Client: The target is a KTSC domain-containing protein from Polyangium, or possibly one domain of it: MQNRRSSIGDQGLPTDWVRPCETEAAEDFPPRVSVTSTSLRSVGYNPEAHELDLEFKDGRLYRYSGVPPEVHDELLHAPSLGRYFLANVRGQYPCERLC

The starting minibinder is: SVEELIDELEDLLMLIYHIILIDPPPDKELKRLAEEAEEASEQAKKLAKKGKGEEEIKKLVKKVEKIVKEVEKIAKKKK

In silico complex, binder last:
């Protein structure tokens, strides 16, 4: 009985197919990536929305809007995240605190 | 190393900026503290370019760390 893919009824409706990975991948994609910094814990970026998320070690989370993918890439690859932020992100994009 | 200390300072300045970002426009004391932290960072960068002053740069890092704590305290009261 190798008809599990062709199973009719409720088992072809994929409670078996709802994997946590798909839900978590959607929530994790784009995930925040851990960074090396005195104050910053992680950086996330949503390329479809142009949203840059900065999570600080004290639990604060901020979202910058309208951030081009180039700026996100340059921030992550900068020799100093703080220096790049202060020079190129501070005051250039709208920001809100998420938590 | 000196480079690590400078990176630490700039990360702390980034934190200070964010602590005061959402609050009402910074009052005179928050502006003064932010400026003081910026000045300490600029002083440390000048020392680092000369390749000297690691102990002085450490003192500047400690100064900015104290400024962070004071900014946090004031920002909580200003909500």
């Amino acid at each position: 009985m190798q008809n599990r893919r062709s199973s009719i009824g409720d088992q072809g409706l994929p409670t078996d197919w709802v994997r946590p990975c798909e839900t978590e991948a959607a929530e994790d994609f784009p995930p925040r990536v851990s960074v090396t910094s005195t104050s910053l814990r992680s950086v996330g970026y949503n390329p479809e929305a142009h949203e840059l998320d900065l999570e600080f070690k004290d639990g604060r989370l901020y979202r910058y809007s309208g951030v081009p993918p180039e700026v996100h890439d340059e921030l992550l690859h900068a020799p100093s995240l703080g220096r790049y932020f202060l020079a190129n992100v501070r005051g250039q994009y709208p920001c809100e605190r998420l938590c | 190393s000196v480079e690590e200390l400078i990176d630490e300072l700039e990360d702390l300045l980034m934190l200070i900026y964010h602590i005061i970002l959402i609050d009402p426009p910074p009052d005179k004391e928050l502006k003064r503290l932010a400026e003081e932290a910026e000045e300490a960072s600029e002083q440390a960068k000048k020392l680092a370019k000369k390749g000297k002053g690691e102990e002085e740069i450490k003192k500047l890092v400690k100064k900015v760390e104290k400024i962070v704590k004071e900014v946090e305290k004031i920002a909580k009261k200003k909500k």

Consultant: Every structure and outcome here is a computed prediction, not an assay result.

Client: Any binding benefit from Leu15 to Thr and Ile22 to Asp, in the binder's first helix?

Consultant: None. They're a large predicted liability, with no reliable pose. Leu15 normally rests on target Ser39 and Phe56, and Ile22 on target Tyr62 and Arg97. Polar replacements probably cover those rings poorly.

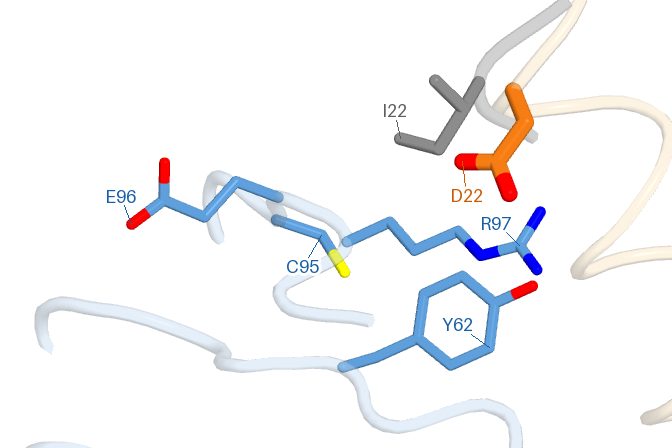
Ile22 to Asp, overlaid on the earlier pose near target Tyr62 and Arg97, with the old side chain gray, the new orange and target residues blue. Throughout, dashed lines are the polar contacts of just the one model drawn; the text follows the consensus of the predictions, so the two can differ.

Client: Are Asp11 to Ser and Met14 to Leu, in that same helix, expected to enhance or reduce affinity?

Consultant: Expected to reduce it sharply, leaving placement uncertain. Asp11 hydrogen-bonds to target Ser37 and the backbone of Thr38 and Gly82, which shorter serine may not manage. Met14 nestles among target Leu40, Phe56, Gly82 and Phe85.

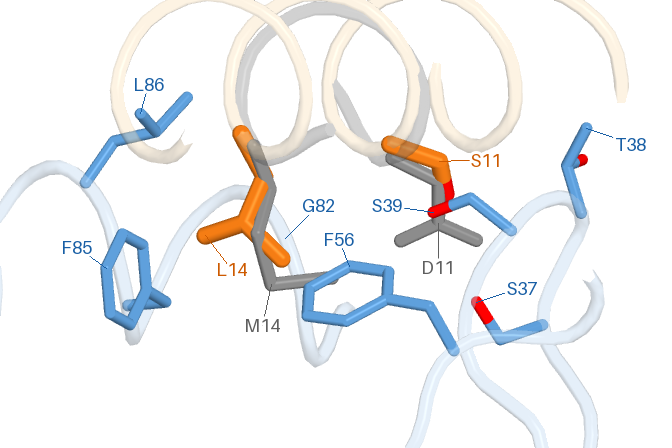
Asp11 to Ser and Met14 to Leu, overlaid on the earlier pose near target Ser37 and Phe56.

Client: What is the net effect of Glu10 to Lys with Asp11 to Asn?

Consultant: A large predicted loss, without a dependable pose. Glu10 hydrogen-bonds to target Ser80 and forms a salt bridge with Arg83, which lysine would repel. Asparagine lacks Asp11's charge, probably weakening its hydrogen bonds.

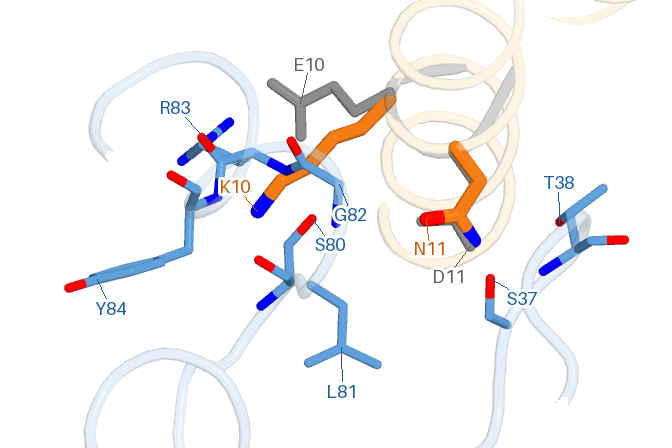
Glu10 to Lys and Asp11 to Asn, overlaid on the earlier pose near target Ser37 and Arg83.

Client: Any benefit from Glu10 to Met, Leu15 to Met and Tyr17 to His?

Consultant: None. Predicted binding falls steeply. The methionines add contact with target Leu86 and Asp58, respectively, but Glu10's polar links disappear, as does Tyr17's hydrogen bond to the target's Gly91 backbone. The extra packing apparently doesn't compensate.

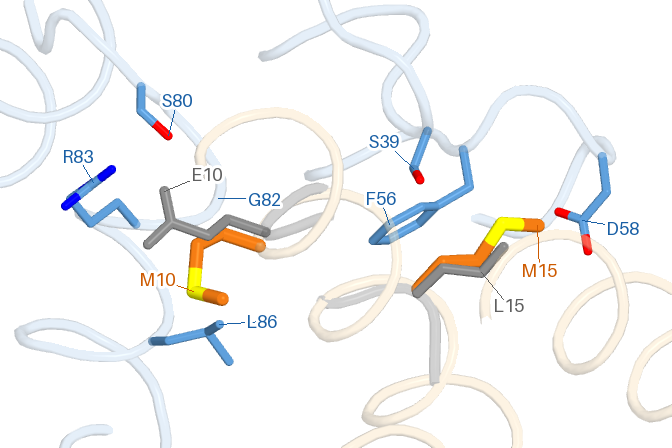
Glu10 to Met and Leu15 to Met, near target Phe56, Asp58 and Arg83.

Client: Should Asp7 to Asn and Leu15 to Tyr, both in the first helix, enhance or reduce affinity?

Consultant: They're expected to enhance it, and both enter the working design. Tyr15 keeps leucine's contacts with target Ser39 and Phe56 and adds a hydrogen bond to Asp58. Asn7 settles against target Ser80, which Asp7 only grazes. Either may contribute.

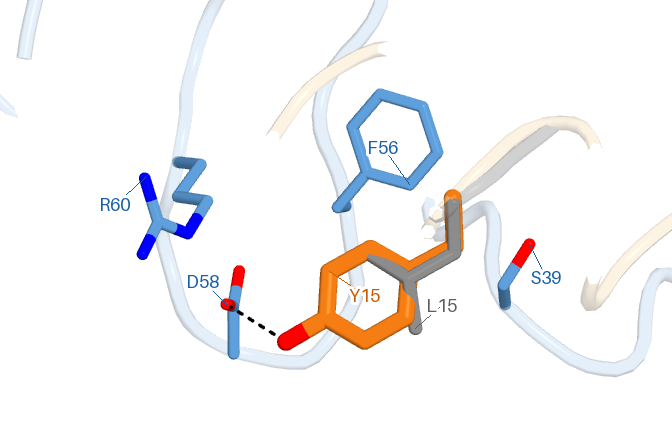
Leu15 to Tyr, near target Ser39, Phe56 and Asp58.

Client: What is the net effect of Glu10 to Tyr, Ile22 to Met and, in the third helix, Glu72 to Leu?

Consultant: A net predicted gain, so all three join the working design. Tyr10 lies against target Gly82 and Arg83 without glutamate's polar links. Met22 keeps isoleucine's contacts and also reaches target Glu96. Leu72 removes a negative charge near target Asp58, plausibly easing repulsion. Together they appear to outweigh binder Asp23's lost salt bridges to target Arg60 and Arg97.

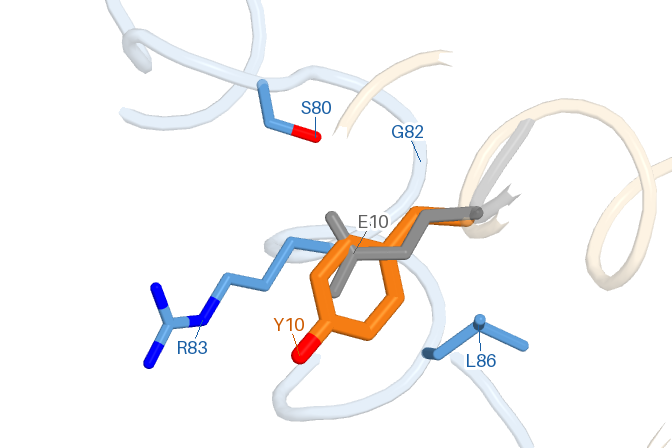
Glu10 to Tyr, near target Ser80, Gly82 and Arg83.

Client: Any benefit from Tyr17 to Trp with His18 to Leu?

Consultant: None. They're a major liability in the prediction. Trp17 trades target Phe85 for Leu86. Leu18 still touches target Phe56, Tyr62, Tyr64 and Phe85, but His18's hydrogen bonds to both tyrosines vanish, suggesting this aromatic pocket needs a polar partner.

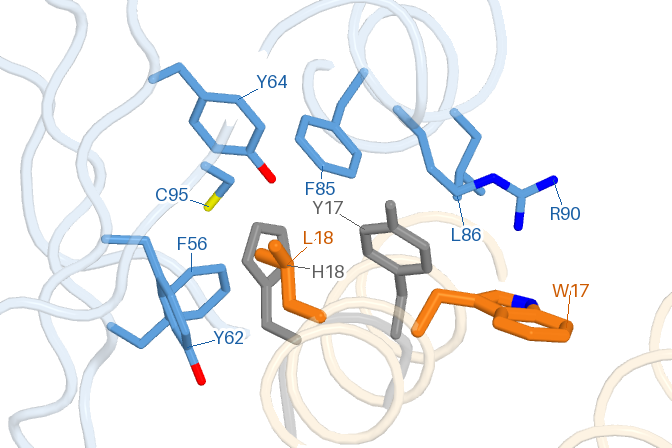
Tyr17 to Trp and His18 to Leu, near target Tyr62, Tyr64 and Phe85.

Client: Are Asn7 to Gln and Met22 to Trp likely to enhance or reduce affinity?

Consultant: They're expected to reduce it greatly, and the pose becomes doubtful. Bulky tryptophan may not fit where flexible Met22 meets target Tyr62 and Cys95 through Arg97. Longer glutamine could also disturb the contact with target Ser80.

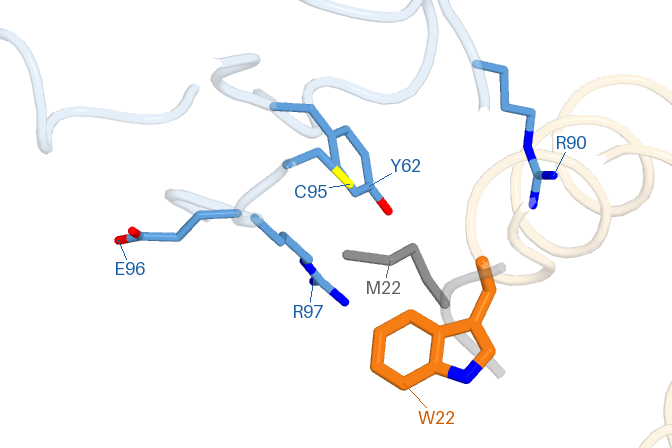
Met22 to Trp, near target Tyr62, Cys95 and Arg97.

Client: What is the net effect of Tyr17 to Trp, plus Val68 to Ala and Lys69 to Glu in the third helix?

Consultant: A net predicted loss. Trp17 keeps tyrosine's contacts with target Phe85 and Arg90, position 68 still makes no lasting target contact, and Glu69 newly touches target Pro14. These contacts don't explain the decline.

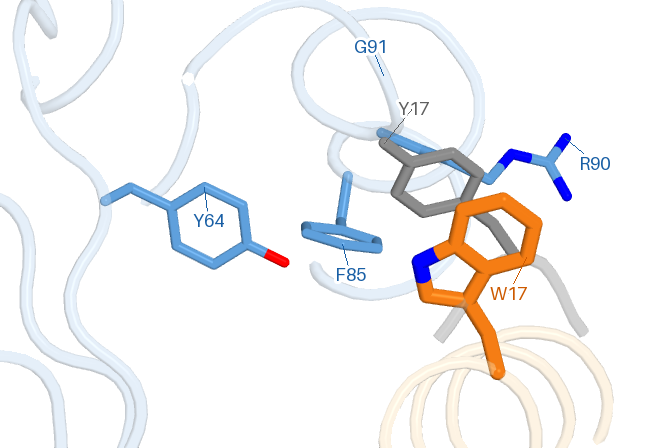
Tyr17 to Trp, near target Phe85 and Arg90.

Client: Any benefit from Leu13 to Arg, Tyr15 to Phe and Met22 to Lys?

Consultant: None. The predicted penalty is large, with no trustworthy pose. Phenylalanine lacks the hydroxyl for bonding to target Asp58. The other replacements put positive charges where the binder meets target Leu86 and Arg97, probably unwelcome at both.

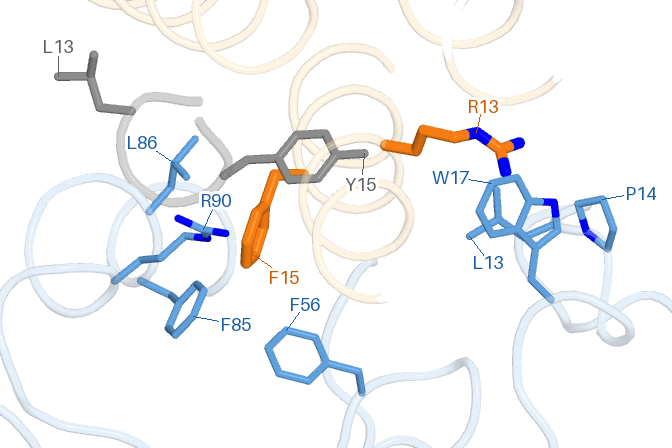
Leu13 to Arg and Tyr15 to Phe, with target Phe56, Phe85 and Leu86.

Client: Should Glu8 to Arg, Asp11 to Met and, in the second helix, Glu38 to Asp enhance or reduce affinity?

Consultant: Expect a severe reduction, with the placement unresolved. Methionine cannot reproduce Asp11's side-chain hydrogen bonds. Arg8 changes the contact with target Thr38, and shortening binder Glu38 may strain its salt bridge to target Arg90.

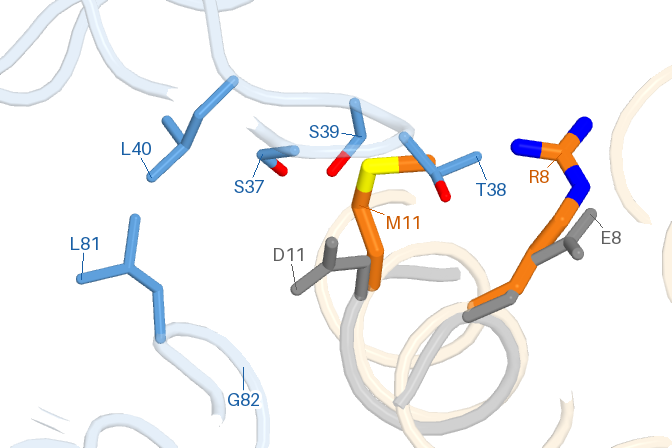
Glu8 to Arg and Asp11 to Met, overlaid on the earlier pose near target Ser37 and Thr38.

Client: What is the net effect of Met14 to Phe, Tyr15 to His and His18 to Phe?

Consultant: A heavy predicted loss, and no convincing pose. The phenylalanines may crowd target Phe56 and Phe85, and Phe18's ring cannot hydrogen-bond to target Tyr64. His15 may fall short of target Asp58.

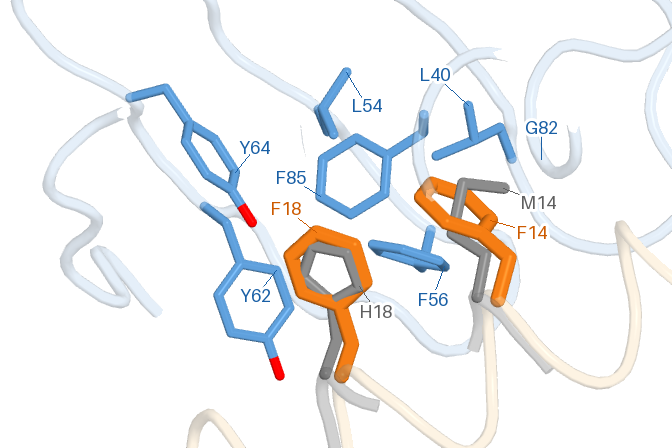
Met14 to Phe and His18 to Phe, near target Phe56, Tyr64 and Phe85.

Client: Any benefit from Tyr15 to His with His18 to Tyr?

Consultant: None. The swap is a large predicted liability and leaves the pose unsettled. Both rings can hydrogen-bond, but reach probably matters: histidine may be too short for target Asp58, and tyrosine too long for the pocket at target Tyr64.

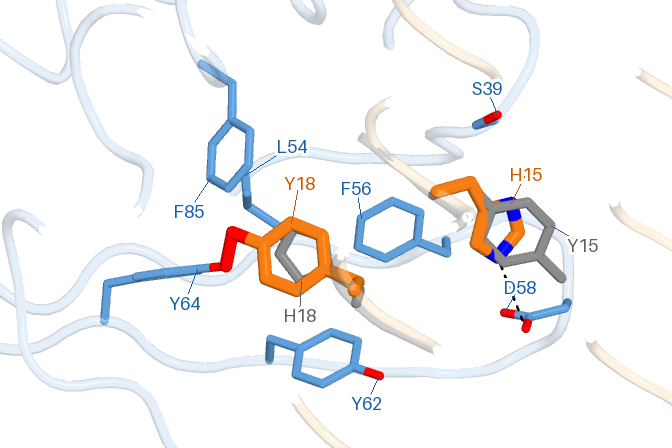
Tyr15 to His and His18 to Tyr, near target Asp58, Tyr62 and Tyr64.

Client: Are Glu8 to Gln, Met14 to Leu and His18 to Leu expected to enhance or reduce affinity?

Consultant: Expected to reduce it greatly. Gln8 still touches target Thr38, but Leu14 exchanges target Leu40 for Leu86, and Leu18 loses histidine's hydrogen bonds and target Phe85. Binder Asp11 also loses its hold on target Thr38, suggesting a shifted helix despite some new contacts elsewhere.

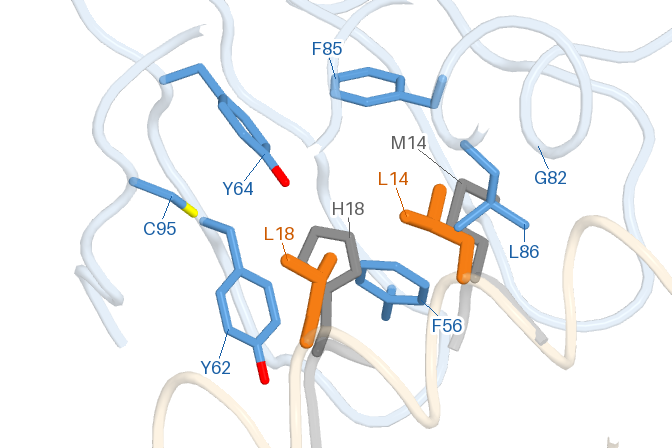
Met14 to Leu and His18 to Leu, near target Phe56, Tyr64 and Leu86.

Client: What is the net effect of Tyr15 to Leu with Tyr17 to Trp?

Consultant: A net loss in predicted binding. Trp17 retains target Phe85 and Arg90, while Leu15 keeps target Ser39 and Phe56 but gives up the hydrogen bond to Asp58. That may matter, though Trp17 could share the blame.

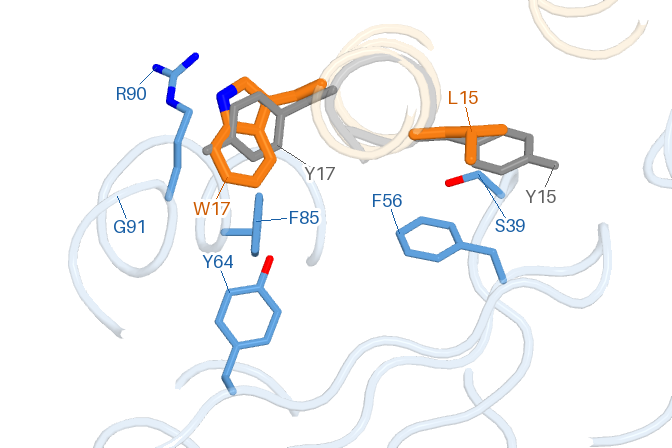
Tyr15 to Leu and Tyr17 to Trp, with the old binder overlaid on the new pose near target Phe56 and Phe85.

Client: Any benefit from Tyr17 to Glu with Met22 to Tyr?

Consultant: None. They're a predicted liability. Glu17 gains a salt bridge to target Arg90 but leaves Phe85, and Tyr22 loses target Glu96 and Arg97. Binder His18's backbone hydrogen bond to target Tyr62 also goes. New salt bridges, here and elsewhere, apparently don't make up the difference.

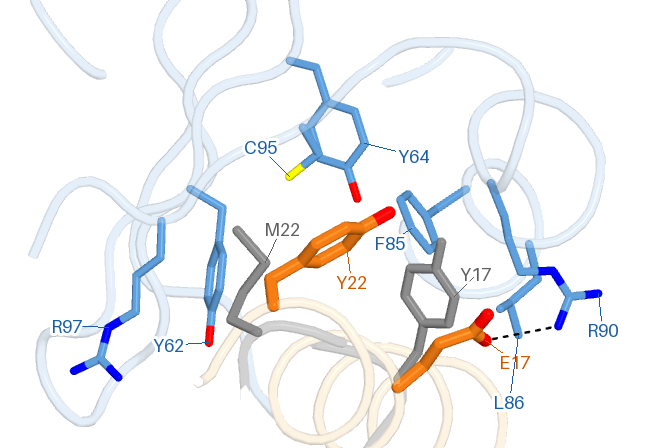
Tyr17 to Glu and Met22 to Tyr, near target Tyr62, Phe85 and Arg90.

Client: Should Tyr15 to Val and His18 to Leu enhance or reduce affinity?

Consultant: They're expected to reduce it markedly, with no firm pose. Neither side chain can hydrogen-bond, so the links to target Asp58 and Tyr64 would presumably both go.

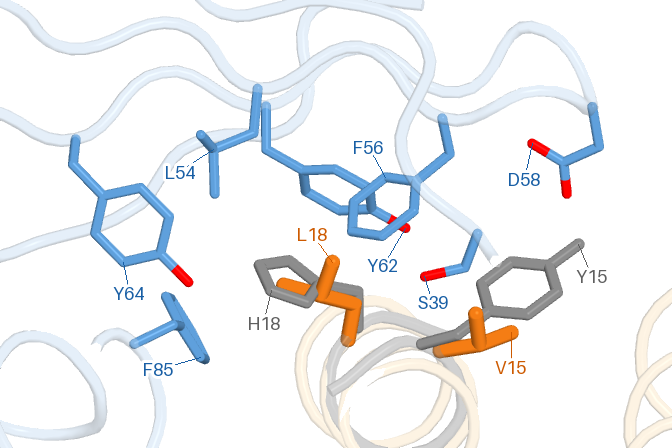
Tyr15 to Val and His18 to Leu, overlaid on the earlier pose near target Asp58 and Tyr64.

Client: What is the net effect of Tyr10 to Trp with Met14 to Glu?

Consultant: A large predicted loss, with no credible placement. Glu14 would bury a charge among target Leu40, Phe56 and Phe85, a likely cost. Trp10's effect beside target Gly82 and Arg83 can't be separated from that.

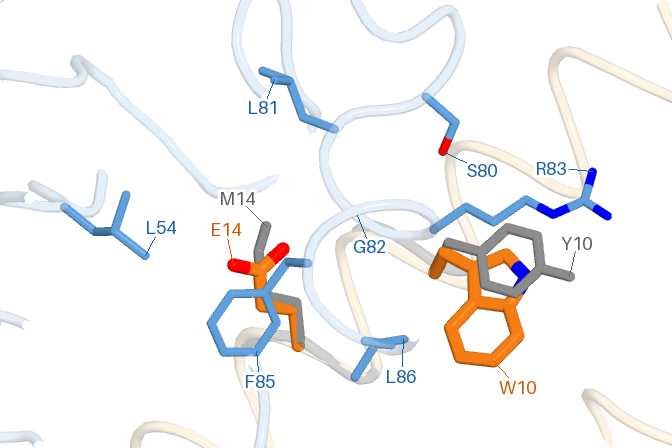
Tyr10 to Trp and Met14 to Glu, overlaid on the earlier pose near target Gly82, Arg83 and Phe85.

Client: Which design comes out best?

Consultant: The working design, carrying Asp7 to Asn, Glu10 to Tyr, Leu15 to Tyr, Ile22 to Met and Glu72 to Leu. It has a confidently modelled interface and better predicted binding than the start: SVEELINELYDLLMYIYHIILMDPPPDKELKRLAEEAEEASEQAKKLAKKGKGEEEIKKLVKKVEKIVKEVLKIAKKKK

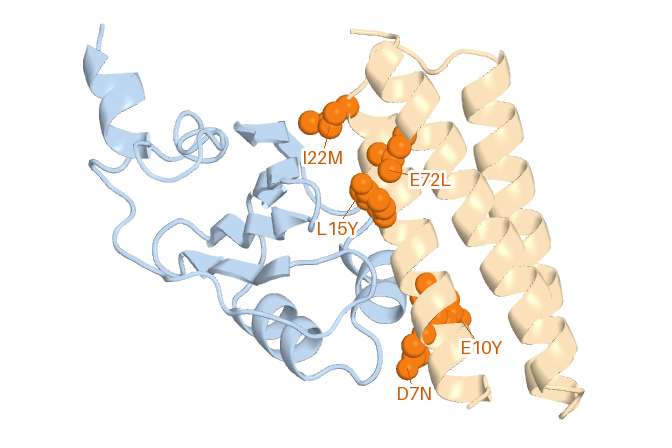
The final complex, with the target pale blue, the binder pale orange and side chains that differ from the start as orange spheres.

Client: So what does this target want from a binder?

Consultant: The predictions favor an interface carried by the binder's first helix, with Asp11 hydrogen-bonding to the target's Ser37 loop, flexible, nonpolar Met14 against target Phe56 and Phe85, and His18 bonding within the aromatic pocket. Every step replacing any of these fares far worse.

Around them, they favor Tyr15 reaching target Asp58, Tyr17 against target Phe85 and Arg90, Tyr10 on target Arg83, Asn7 by target Ser80, Met22 along target Tyr62 and Arg97, and an uncharged position 72. They disfavor charge at binder positions 14 and 22, bulky rings at 14 and 22, and purely nonpolar side chains at 11 and 18. Since every step combines replacements, each individual preference remains an inference.